The target is a 4'-phosphopantetheinyl transferase superfamily protein from Comamonadaceae, and the sequence shown may be only one domain of it. Enzymes of this superfamily attach the phosphopantetheine arm of coenzyme A to carrier proteins.

Target sequence: MKIHLACGGVEAVLASAPLAESWLTDSESARLARLVTNKRRSQFLAARWQARWLLAQAFGGLPHDWPLQAPEDAPPCLAGRADLHLSISHSGSFTACAAGAVPMGLDLEAPPDRRRDVAGLIDLCCTPAERLLLVAPQREALFHELWTVKEAWLKRRGEWIAPKRLQELDAKPAEEGDVRTWTGEGWRIALCTQEEATKWHTARPVPVRRWQVADGA

The binder is a 71-residue minibinder whose helix 1 and helix 2 are joined by a short loop.

Starting binder sequence: DDRDDRDRDDDDDRDDDGGDDVELRRLRDLYDFLQRRMENSEDDGPNPKGRKEFERLLKKIKRRIDEYRRR

The site mixes greasy and charged surface. Leu121, Leu124, Phe143 and Trp147 of the target form a hydrophobic patch, with Trp160 and Pro163 offering more on a nearby loop. Around them lie basic residues (Arg40, Arg114, Arg116, Lys155) and acidic ones (Asp107, Glu109, Asp117, Glu151). Every structure, gain, loss and tie below is a computed estimate, not a measurement, and whether any of these designs really binds is unknown.

## Variant 1: Asp9

Asp9 lies in the binder's floppy leading segment and has no lasting contact with the target. The swap is glutamate in place of Asp9. Does this variant lose or gain predicted affinity relative to the running best, which for now is the starting design?

Neither: the prediction is a near tie, and the running best stays as it is. Glu9 finds no lasting contact either. The swap keeps the negative charge and adds a little length, far from the interface, so a tie is unsurprising.

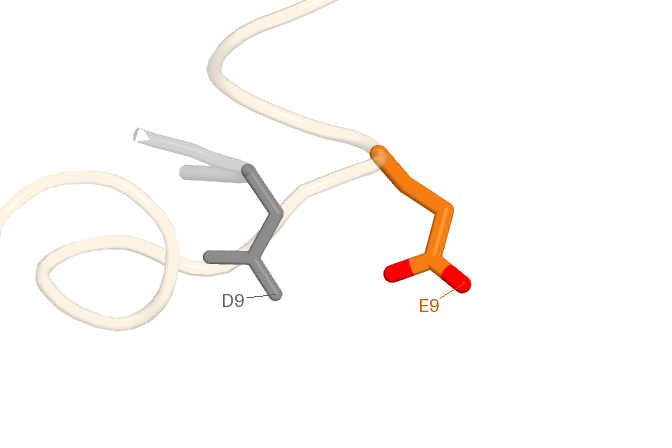
Glutamate in place of Asp9, with the old binder laid onto the new pose, the old side chain gray and the new one orange; no target residue, which would be blue, is close enough to be drawn. Dashes in these pictures mark polar contacts in a single prediction; the description keeps to bonds found in a majority of the models.

## Variant 2: Arg6, Arg26, Asp43 and Glu53

Four swaps come together: phenylalanine in place of Arg6, serine in place of Arg26, serine in place of Asp43, and asparagine in place of Glu53. Arg6 touches nothing lasting. On helix 1, Arg26 forms a salt bridge with the target's Asp117 and touches Ala119, while Asp43 pairs with Arg40 and hydrogen-bonds to His90. On helix 2, Glu53 rests against Pro163. Any predicted binding penalty?

Yes, a penalty, so none of the four is kept. Ser26 still hydrogen-bonds to Asp117 and Ser43 to His90, but both salt bridges are gone, and Asn53 makes only slight contact with Ala162 and Pro163. Arg37 of the binder gains salt bridges with Asp107 and Glu151, evidently not enough to compensate. Lost charge pairing is a likely cause, though the swaps can't be separated.

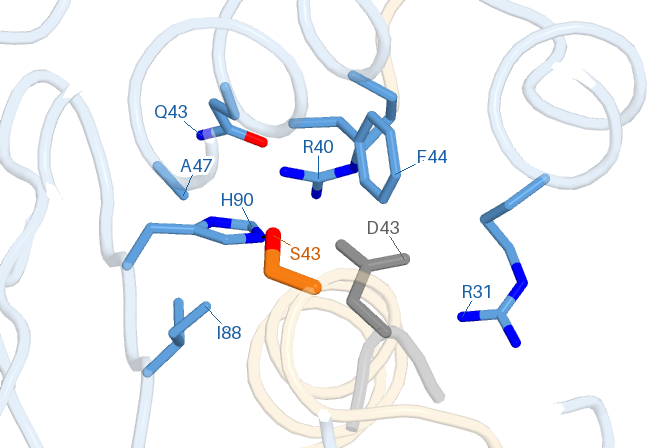
Serine in place of Asp43, with the target's Arg31, Arg40, Gln43, Phe44, Ala47, Ile88 and His90.

## Variant 3: Asp4, Phe33, Pro46 and Phe54

Here the swaps are asparagine in place of Asp4, lysine in place of Phe33, glutamate in place of Pro46, and leucine in place of Phe54. Asp4 has no lasting contact. Phe33, midway along helix 1, sits against the target's Arg116, Leu121, Phe143, His144 and Trp147. Pro46, in the loop, touches Asp73, and Phe54, on helix 2, touches Ile161, Ala162 and Pro163. If all four go in, does predicted binding go down?

Yes, it drops a long way, and the running best is unchanged. The model can't place this variant reliably, so there are no new contacts to read. Putting a charged lysine where an aromatic ring met a greasy patch may well contribute, but the group hides each swap's share.

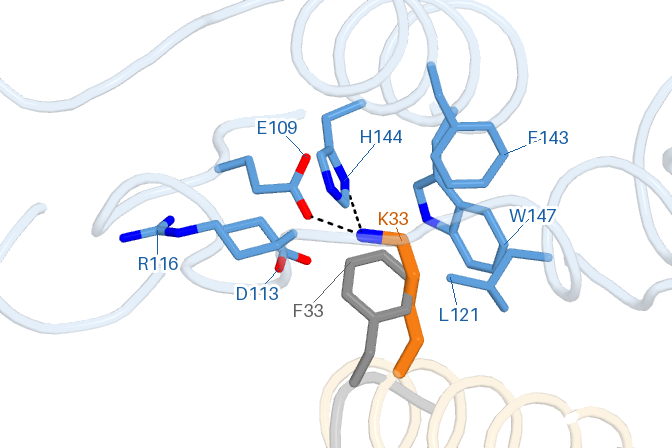
Lysine in place of Phe33, with the target's Glu109, Asp113, Arg116, Leu121, Phe143, His144 and Trp147.

## Variant 4: Asp29, Arg36, Glu39 and Asp44

All four positions are on helix 1. Proline replaces Asp29, which touches the target's Arg116 and hydrogen-bonds to the backbone of Asp117. Tyrosine goes in place of Arg36, which sits near the like-charged Arg116. Valine goes in place of Glu39, which only grazes Arg40. Serine goes in place of Asp44, which forms a salt bridge with Lys155 and touches Trp160. Does the set improve, impair or maintain predicted binding?

It likely impairs it, and nothing is carried forward. There are gains: Tyr36 hydrogen-bonds to Ser91 and to the backbone of Gly92, Val39 rests on Arg40, and Arg37 pairs with Asp107 and Glu151. But Pro29 makes only slight contact with Asp117, and Ser44 keeps Lys155 without the salt bridge. Losing two acidic side chains beside basic target residues is one plausible reason.

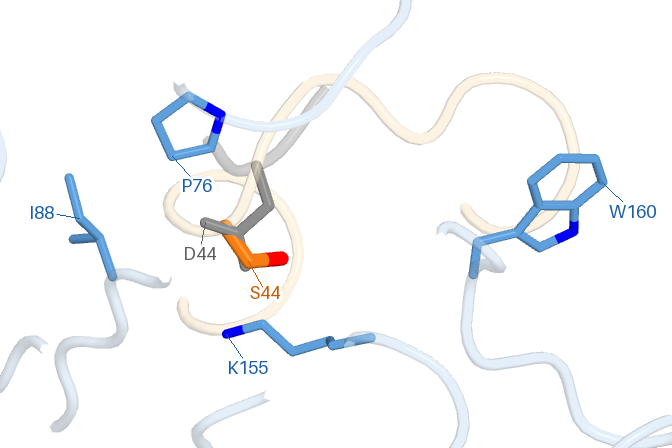
Serine in place of Asp44, with the target's Pro76, Ile88, Lys155 and Trp160.

## Variant 5: Glu39

One swap this time: leucine in place of Glu39, the helix 1 residue that just grazes the target's Arg40. Is predicted affinity lost or gained against the running best?

Neither, to any clear degree, so Glu39 stays. Leu39 rests more fully on Arg40, but the whole pose shifts and the binder's Phe33 loses its contact with Arg116. The gain and the loss may roughly cancel.

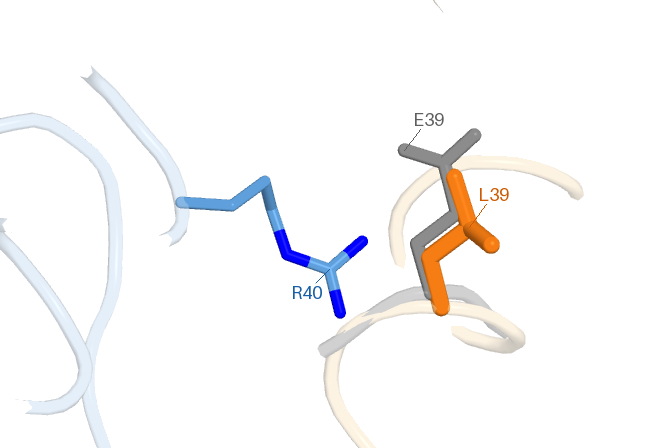
Leucine in place of Glu39, with the target's Arg40.

## Variant 6: Phe33

Phe33 returns, now alone: histidine in place of Phe33, which touches the target's Arg116, Leu121, Phe143, His144 and Trp147. Any predicted penalty?

None, and no bonus either; Phe33 stays. His33 keeps only Leu121 and Trp147, while Arg37 of the binder gains salt bridges with Asp107 and Glu151. Histidine is still aromatic, though smaller and more polar, and the new charge pairs may offset the contacts it gives up.

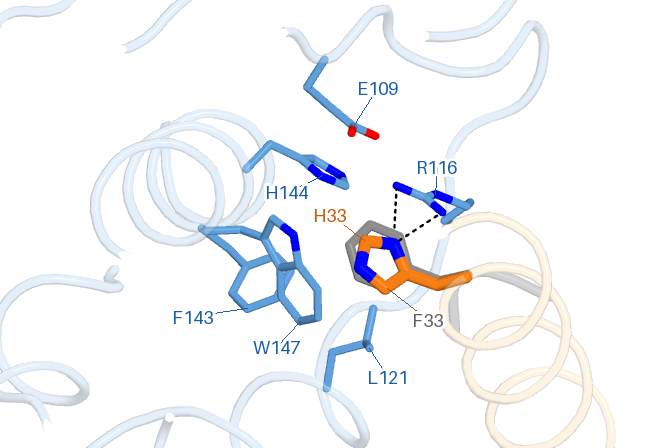
Histidine in place of Phe33, with the target's Glu109, Arg116, Leu121, Phe143, His144 and Trp147.

## Variant 7: Glu39 again

The swap is aspartate in place of Glu39, with the same light touch on the target's Arg40 at stake. Does predicted binding go down?

No, it holds about steady, and the running best stands. Asp39 also just grazes Arg40. Elsewhere Arg37 pairs with Glu151, Phe33 loses Arg116, and the binder's Arg25 comes near the like-charged Arg114. The swap preserves charge at a lightly used position, which fits a small effect.

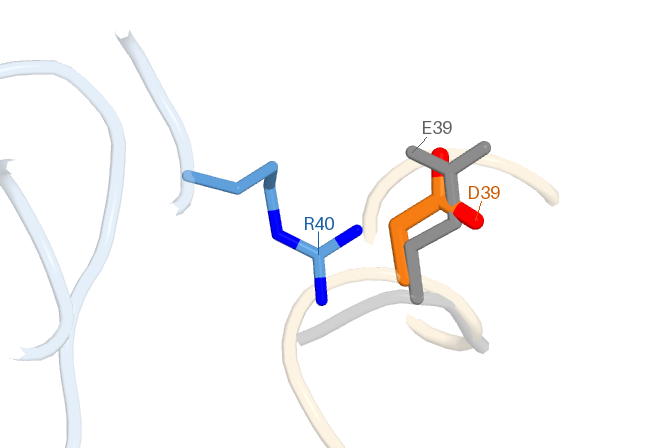
Aspartate in place of Glu39, with the target's Arg40.

## Variant 8: Gly45

Gly45 is in the loop between the helices and only brushes the target's Ala74 and Trp160. The swap is phenylalanine in place of Gly45. Would you estimate better, worse or unchanged binding?

Likely better, and Phe45 joins the running best. The ring rests against Ala74, Pro75, Gly158 and Glu159. Arg37 exchanges its salt bridge with Glu109 for ones with Asp107 and Glu151, and Leu34 reaches Trp147, while Phe54 loses Ala162. A large side chain filling space that glycine left open is the probable reason.

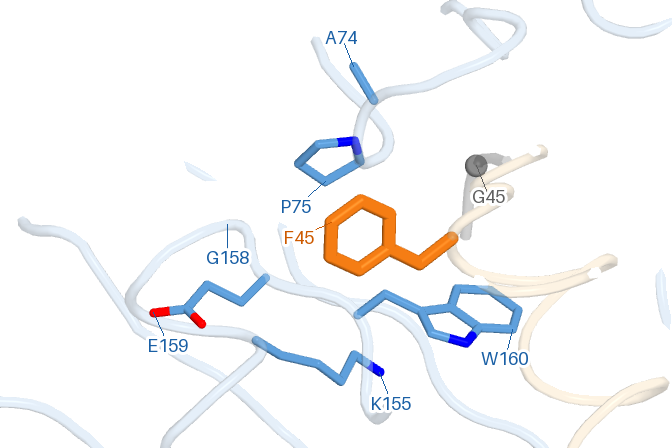
Phenylalanine in place of Gly45, with the target's Ala74, Pro75, Lys155, Gly158, Glu159 and Trp160.

## Variant 9: Pro48

Pro48 opens helix 2 and touches the target's Asp73. The swap is arginine in place of Pro48. Does the variant gain or lose predicted affinity over the running best, which now carries Phe45?

Neither; it comes out about level, and Pro48 stays. Arg48 still touches Asp73 and adds a hydrogen bond to it from its own backbone, while Ser41 of the binder hydrogen-bonds to Glu151. These extra contacts don't explain why there is no gain.

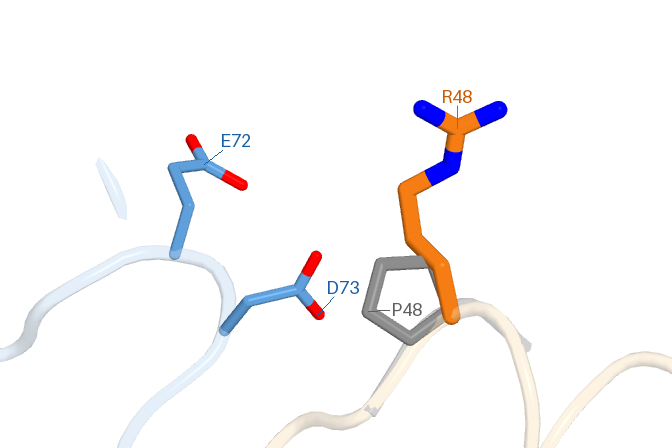
Arginine in place of Pro48, with the target's Glu72 and Asp73.

## Variant 10: Met38, Asn40, Asp44 and Phe54

The swaps are glycine in place of Met38, glutamate in place of Asn40, threonine in place of Asp44, and methionine in place of Phe54. Met38 grazes the target's Trp160. Asn40 hydrogen-bonds to His90. Asp44, in the current pose, touches Ile88 and Ser89 and hydrogen-bonds to His90. Phe54 rests on Trp160 and Pro163. Is there a predicted penalty?

None; it's a predicted bonus, and all four swaps are carried forward. Glu40 now hydrogen-bonds to Ser91 and to the backbone of Gly92. Thr44 bonds to the backbone of Ile88 and touches Ser89 and His90. Met54 keeps both of its predecessor's contacts, and Gly38 still grazes Trp160. The new polar contacts along this strand may help, but no single swap can claim the gain.

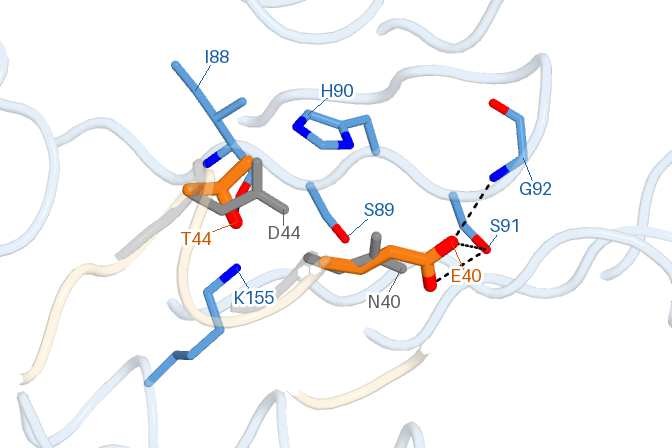
Threonine in place of Asp44 and glutamate in place of Asn40, with the target's Ile88, Ser89, His90, Ser91, Gly92 and Lys155.

## Variant 11: Leu30, Phe33, Glu42 and Phe45

Now phenylalanine goes in place of Leu30, isoleucine in place of Phe33, leucine in place of Glu42, and serine in place of Phe45. Leu30 touches the target's Leu121, and Phe33 has its usual five neighbors. Glu42 offers a backbone hydrogen bond to Arg31. Phe45 covers Ala74, Pro75, Gly158, Glu159 and Trp160. Put these in, and does predicted binding fall?

Yes, it falls, and the running best is kept. Phe30 spreads over Gly120, Leu121 and Leu124, and Leu42 reaches Trp160. But Ile33 keeps only Arg116 and Leu121, and Ser45 merely grazes Lys155 and Trp160. Two aromatic rings giving way to smaller side chains probably costs more than is gained, though the split is unknown.

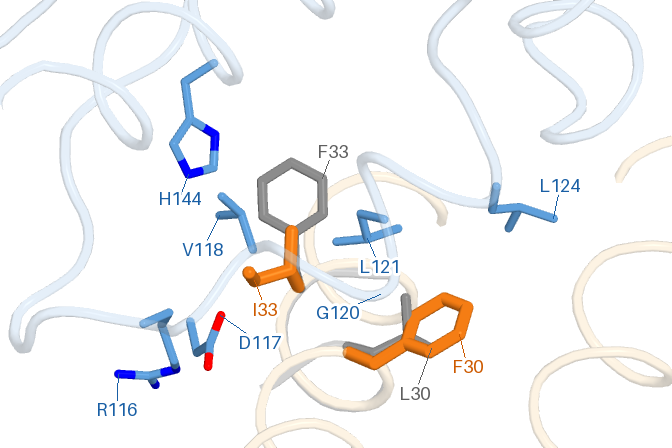
Isoleucine in place of Phe33 and phenylalanine in place of Leu30, with the target's Arg116, Asp117, Val118, Gly120, Leu121, Leu124 and His144.

## Variant 12: Asp9, Phe33, Leu34 and Arg51

The swaps are glutamate in place of Asp9, tyrosine in place of Phe33, methionine in place of Leu34, and methionine in place of Arg51. Asp9 is still free of the target, and Phe33 is as before. Leu34 touches the target's Leu121, Leu124 and Trp147, and Arg51, on helix 2, grazes Trp160. Improved, impaired or maintained?

Likely improved, so all four join the running best. Tyr33 keeps Leu121, Phe143, His144 and Trp147, and hydrogen-bonds to Glu109 and His144. Met34 holds the same three contacts, Met51 rests on Trp160, and Glu53 gains Pro163 and Lys164. A ring that also carries a polar group seems to suit this mixed pocket, but credit remains shared.

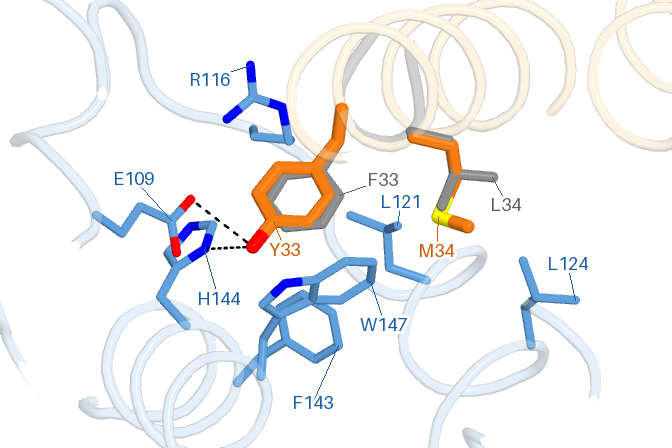
Tyrosine in place of Phe33 and methionine in place of Leu34, with the target's Glu109, Arg116, Leu121, Leu124, Phe143, His144 and Trp147.

## Variant 13: Leu57

Leu57, on helix 2, touches the target's Leu124 and Pro163. The swap is proline in place of Leu57, on its own. Does the running best gain or lose predicted affinity?

It loses affinity in the prediction, and Leu57 stays. Pro57 keeps Pro163 but not Leu124. Glu40 loses its bond to Gly92, and Glu53 loses Pro163 and its bond to the backbone of Lys164. Proline fits poorly inside a helix, which may explain why the damage spreads.

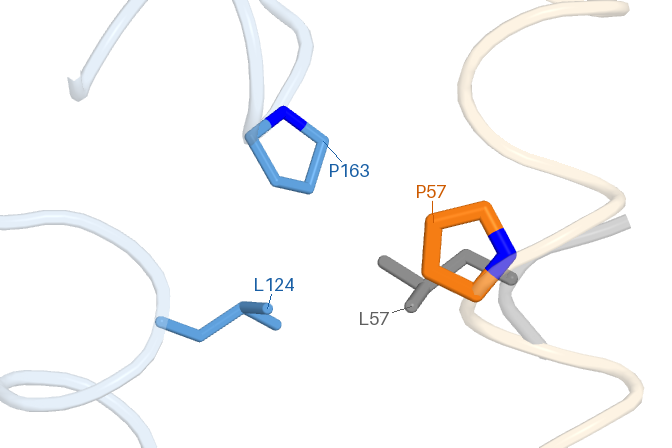
Proline in place of Leu57, with the target's Leu124 and Pro163.

## Variant 14: Leu30, Tyr33, Asp43 and Gly50

Valine goes in place of Leu30, tryptophan in place of Tyr33, leucine in place of Asp43, and methionine in place of Gly50. Leu30 touches the target's Leu121. Tyr33 has its two hydrogen bonds and its ring contacts. Asp43 forms a salt bridge with Arg40, and Gly50, on helix 2, brushes Trp160, Ala162 and Pro163. Any predicted penalty?

Yes, a large one, and none of the swaps is kept. Trp33 still touches Glu109, Leu121, His144 and Trp147, but loses Phe143 and both hydrogen bonds. Leu43 touches Leu35, Gln43, Phe44 and His90 without the salt bridge. Val30 and Met50 do make contacts, yet Arg36 loses its salt bridge with Glu109. Lost polar and charged pairing is a reasonable suspect for part of the drop.

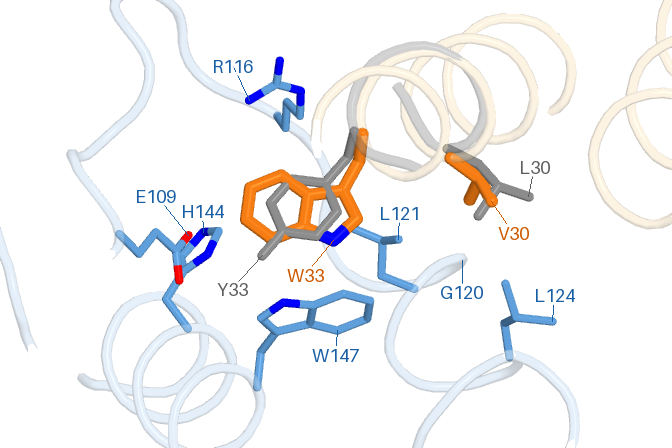
Tryptophan in place of Tyr33 and valine in place of Leu30, with the target's Glu109, Arg116, Gly120, Leu121, Leu124, His144 and Trp147.

## Variant 15: Asp32, Arg37, Thr44 and Asn47

The swaps are glutamate in place of Asp32, asparagine in place of Arg37, serine in place of Thr44, and leucine in place of Asn47. Asp32 forms a salt bridge with the target's Arg114. Arg37 pairs with Asp107 and Glu151 and hydrogen-bonds to the backbone of Leu108. Thr44 lies along Ile88, Ser89 and His90, and Asn47, in the loop, touches Trp160. With these introduced, does predicted binding go down?

Yes, sharply, and the running best stands. The model finds no trustworthy placement, so there are no new contacts to compare. Asparagine has no charge to pair with Asp107 and Glu151, which may matter, but the other three swaps are not ruled out.

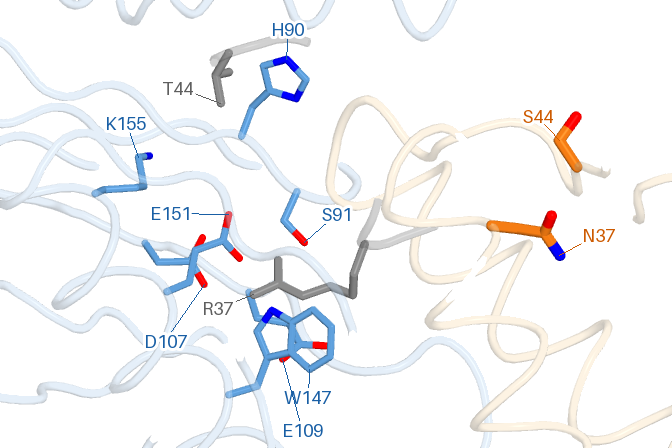
Asparagine in place of Arg37 and serine in place of Thr44, with the variant laid onto the earlier design's pose and the target's His90, Ser91, Asp107, Glu109, Trp147, Glu151 and Lys155.

## The best design

The overall best is variant 12. It differs from the start by Glu9, Tyr33, Met34, Gly38, Glu40, Thr44, Phe45, Met51 and Met54, and is predicted to bind far better than the starting design, with a confidently modelled interface.

Final binder sequence: DDRDDRDREDDDDRDDDGGDDVELRRLRDLYDYMQRRGEESEDTFPNPKGMKEMERLLKKIKRRIDEYRRR

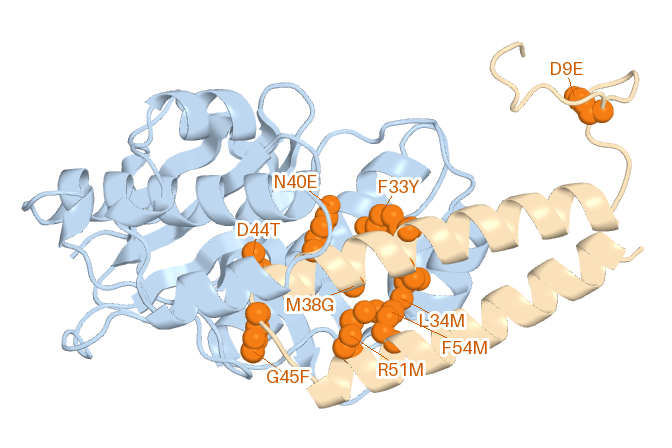
The whole final complex, with the target pale blue, the binder pale orange, and the side chains that differ from the start shown as orange spheres.

## What this target wants from a binder

The predictions favor an aromatic side chain at position 33, against the target's Leu121, Phe143, His144 and Trp147. Tyrosine is in the best design, and histidine alone matched phenylalanine. Lysine, isoleucine and tryptophan appear only in losing groups, so the case against each is suggestive. Position 45 has the clearest support: phenylalanine alone brought a predicted gain over glycine beside Ala74 and Pro75.

Around this core, the predictions favor hydrophobic side chains at 30, 34, 51, 54 and 57, facing Leu121, Leu124, Trp160 and Pro163. Leucine at 57 is backed by a single swap; proline there is best avoided.

Charge should oppose charge. In the best design, Arg26 meets Asp117, Arg37 meets Asp107 and Glu151, Asp29 and Asp32 meet Arg114, and Asp43 meets Arg40. Groups that removed any of these charges all fared worse, though none isolates one residue. Glu40 and Thr44 suit the polar edge from Ile88 to Gly92, again with shared credit.

Positions 39 and 48 look forgiving, since single swaps there changed little, and position 9 seems free. What to avoid, on these predictions, is giving up the ring at 33 or 45, stripping charges that have a partner, or putting proline within a helix that holds the interface.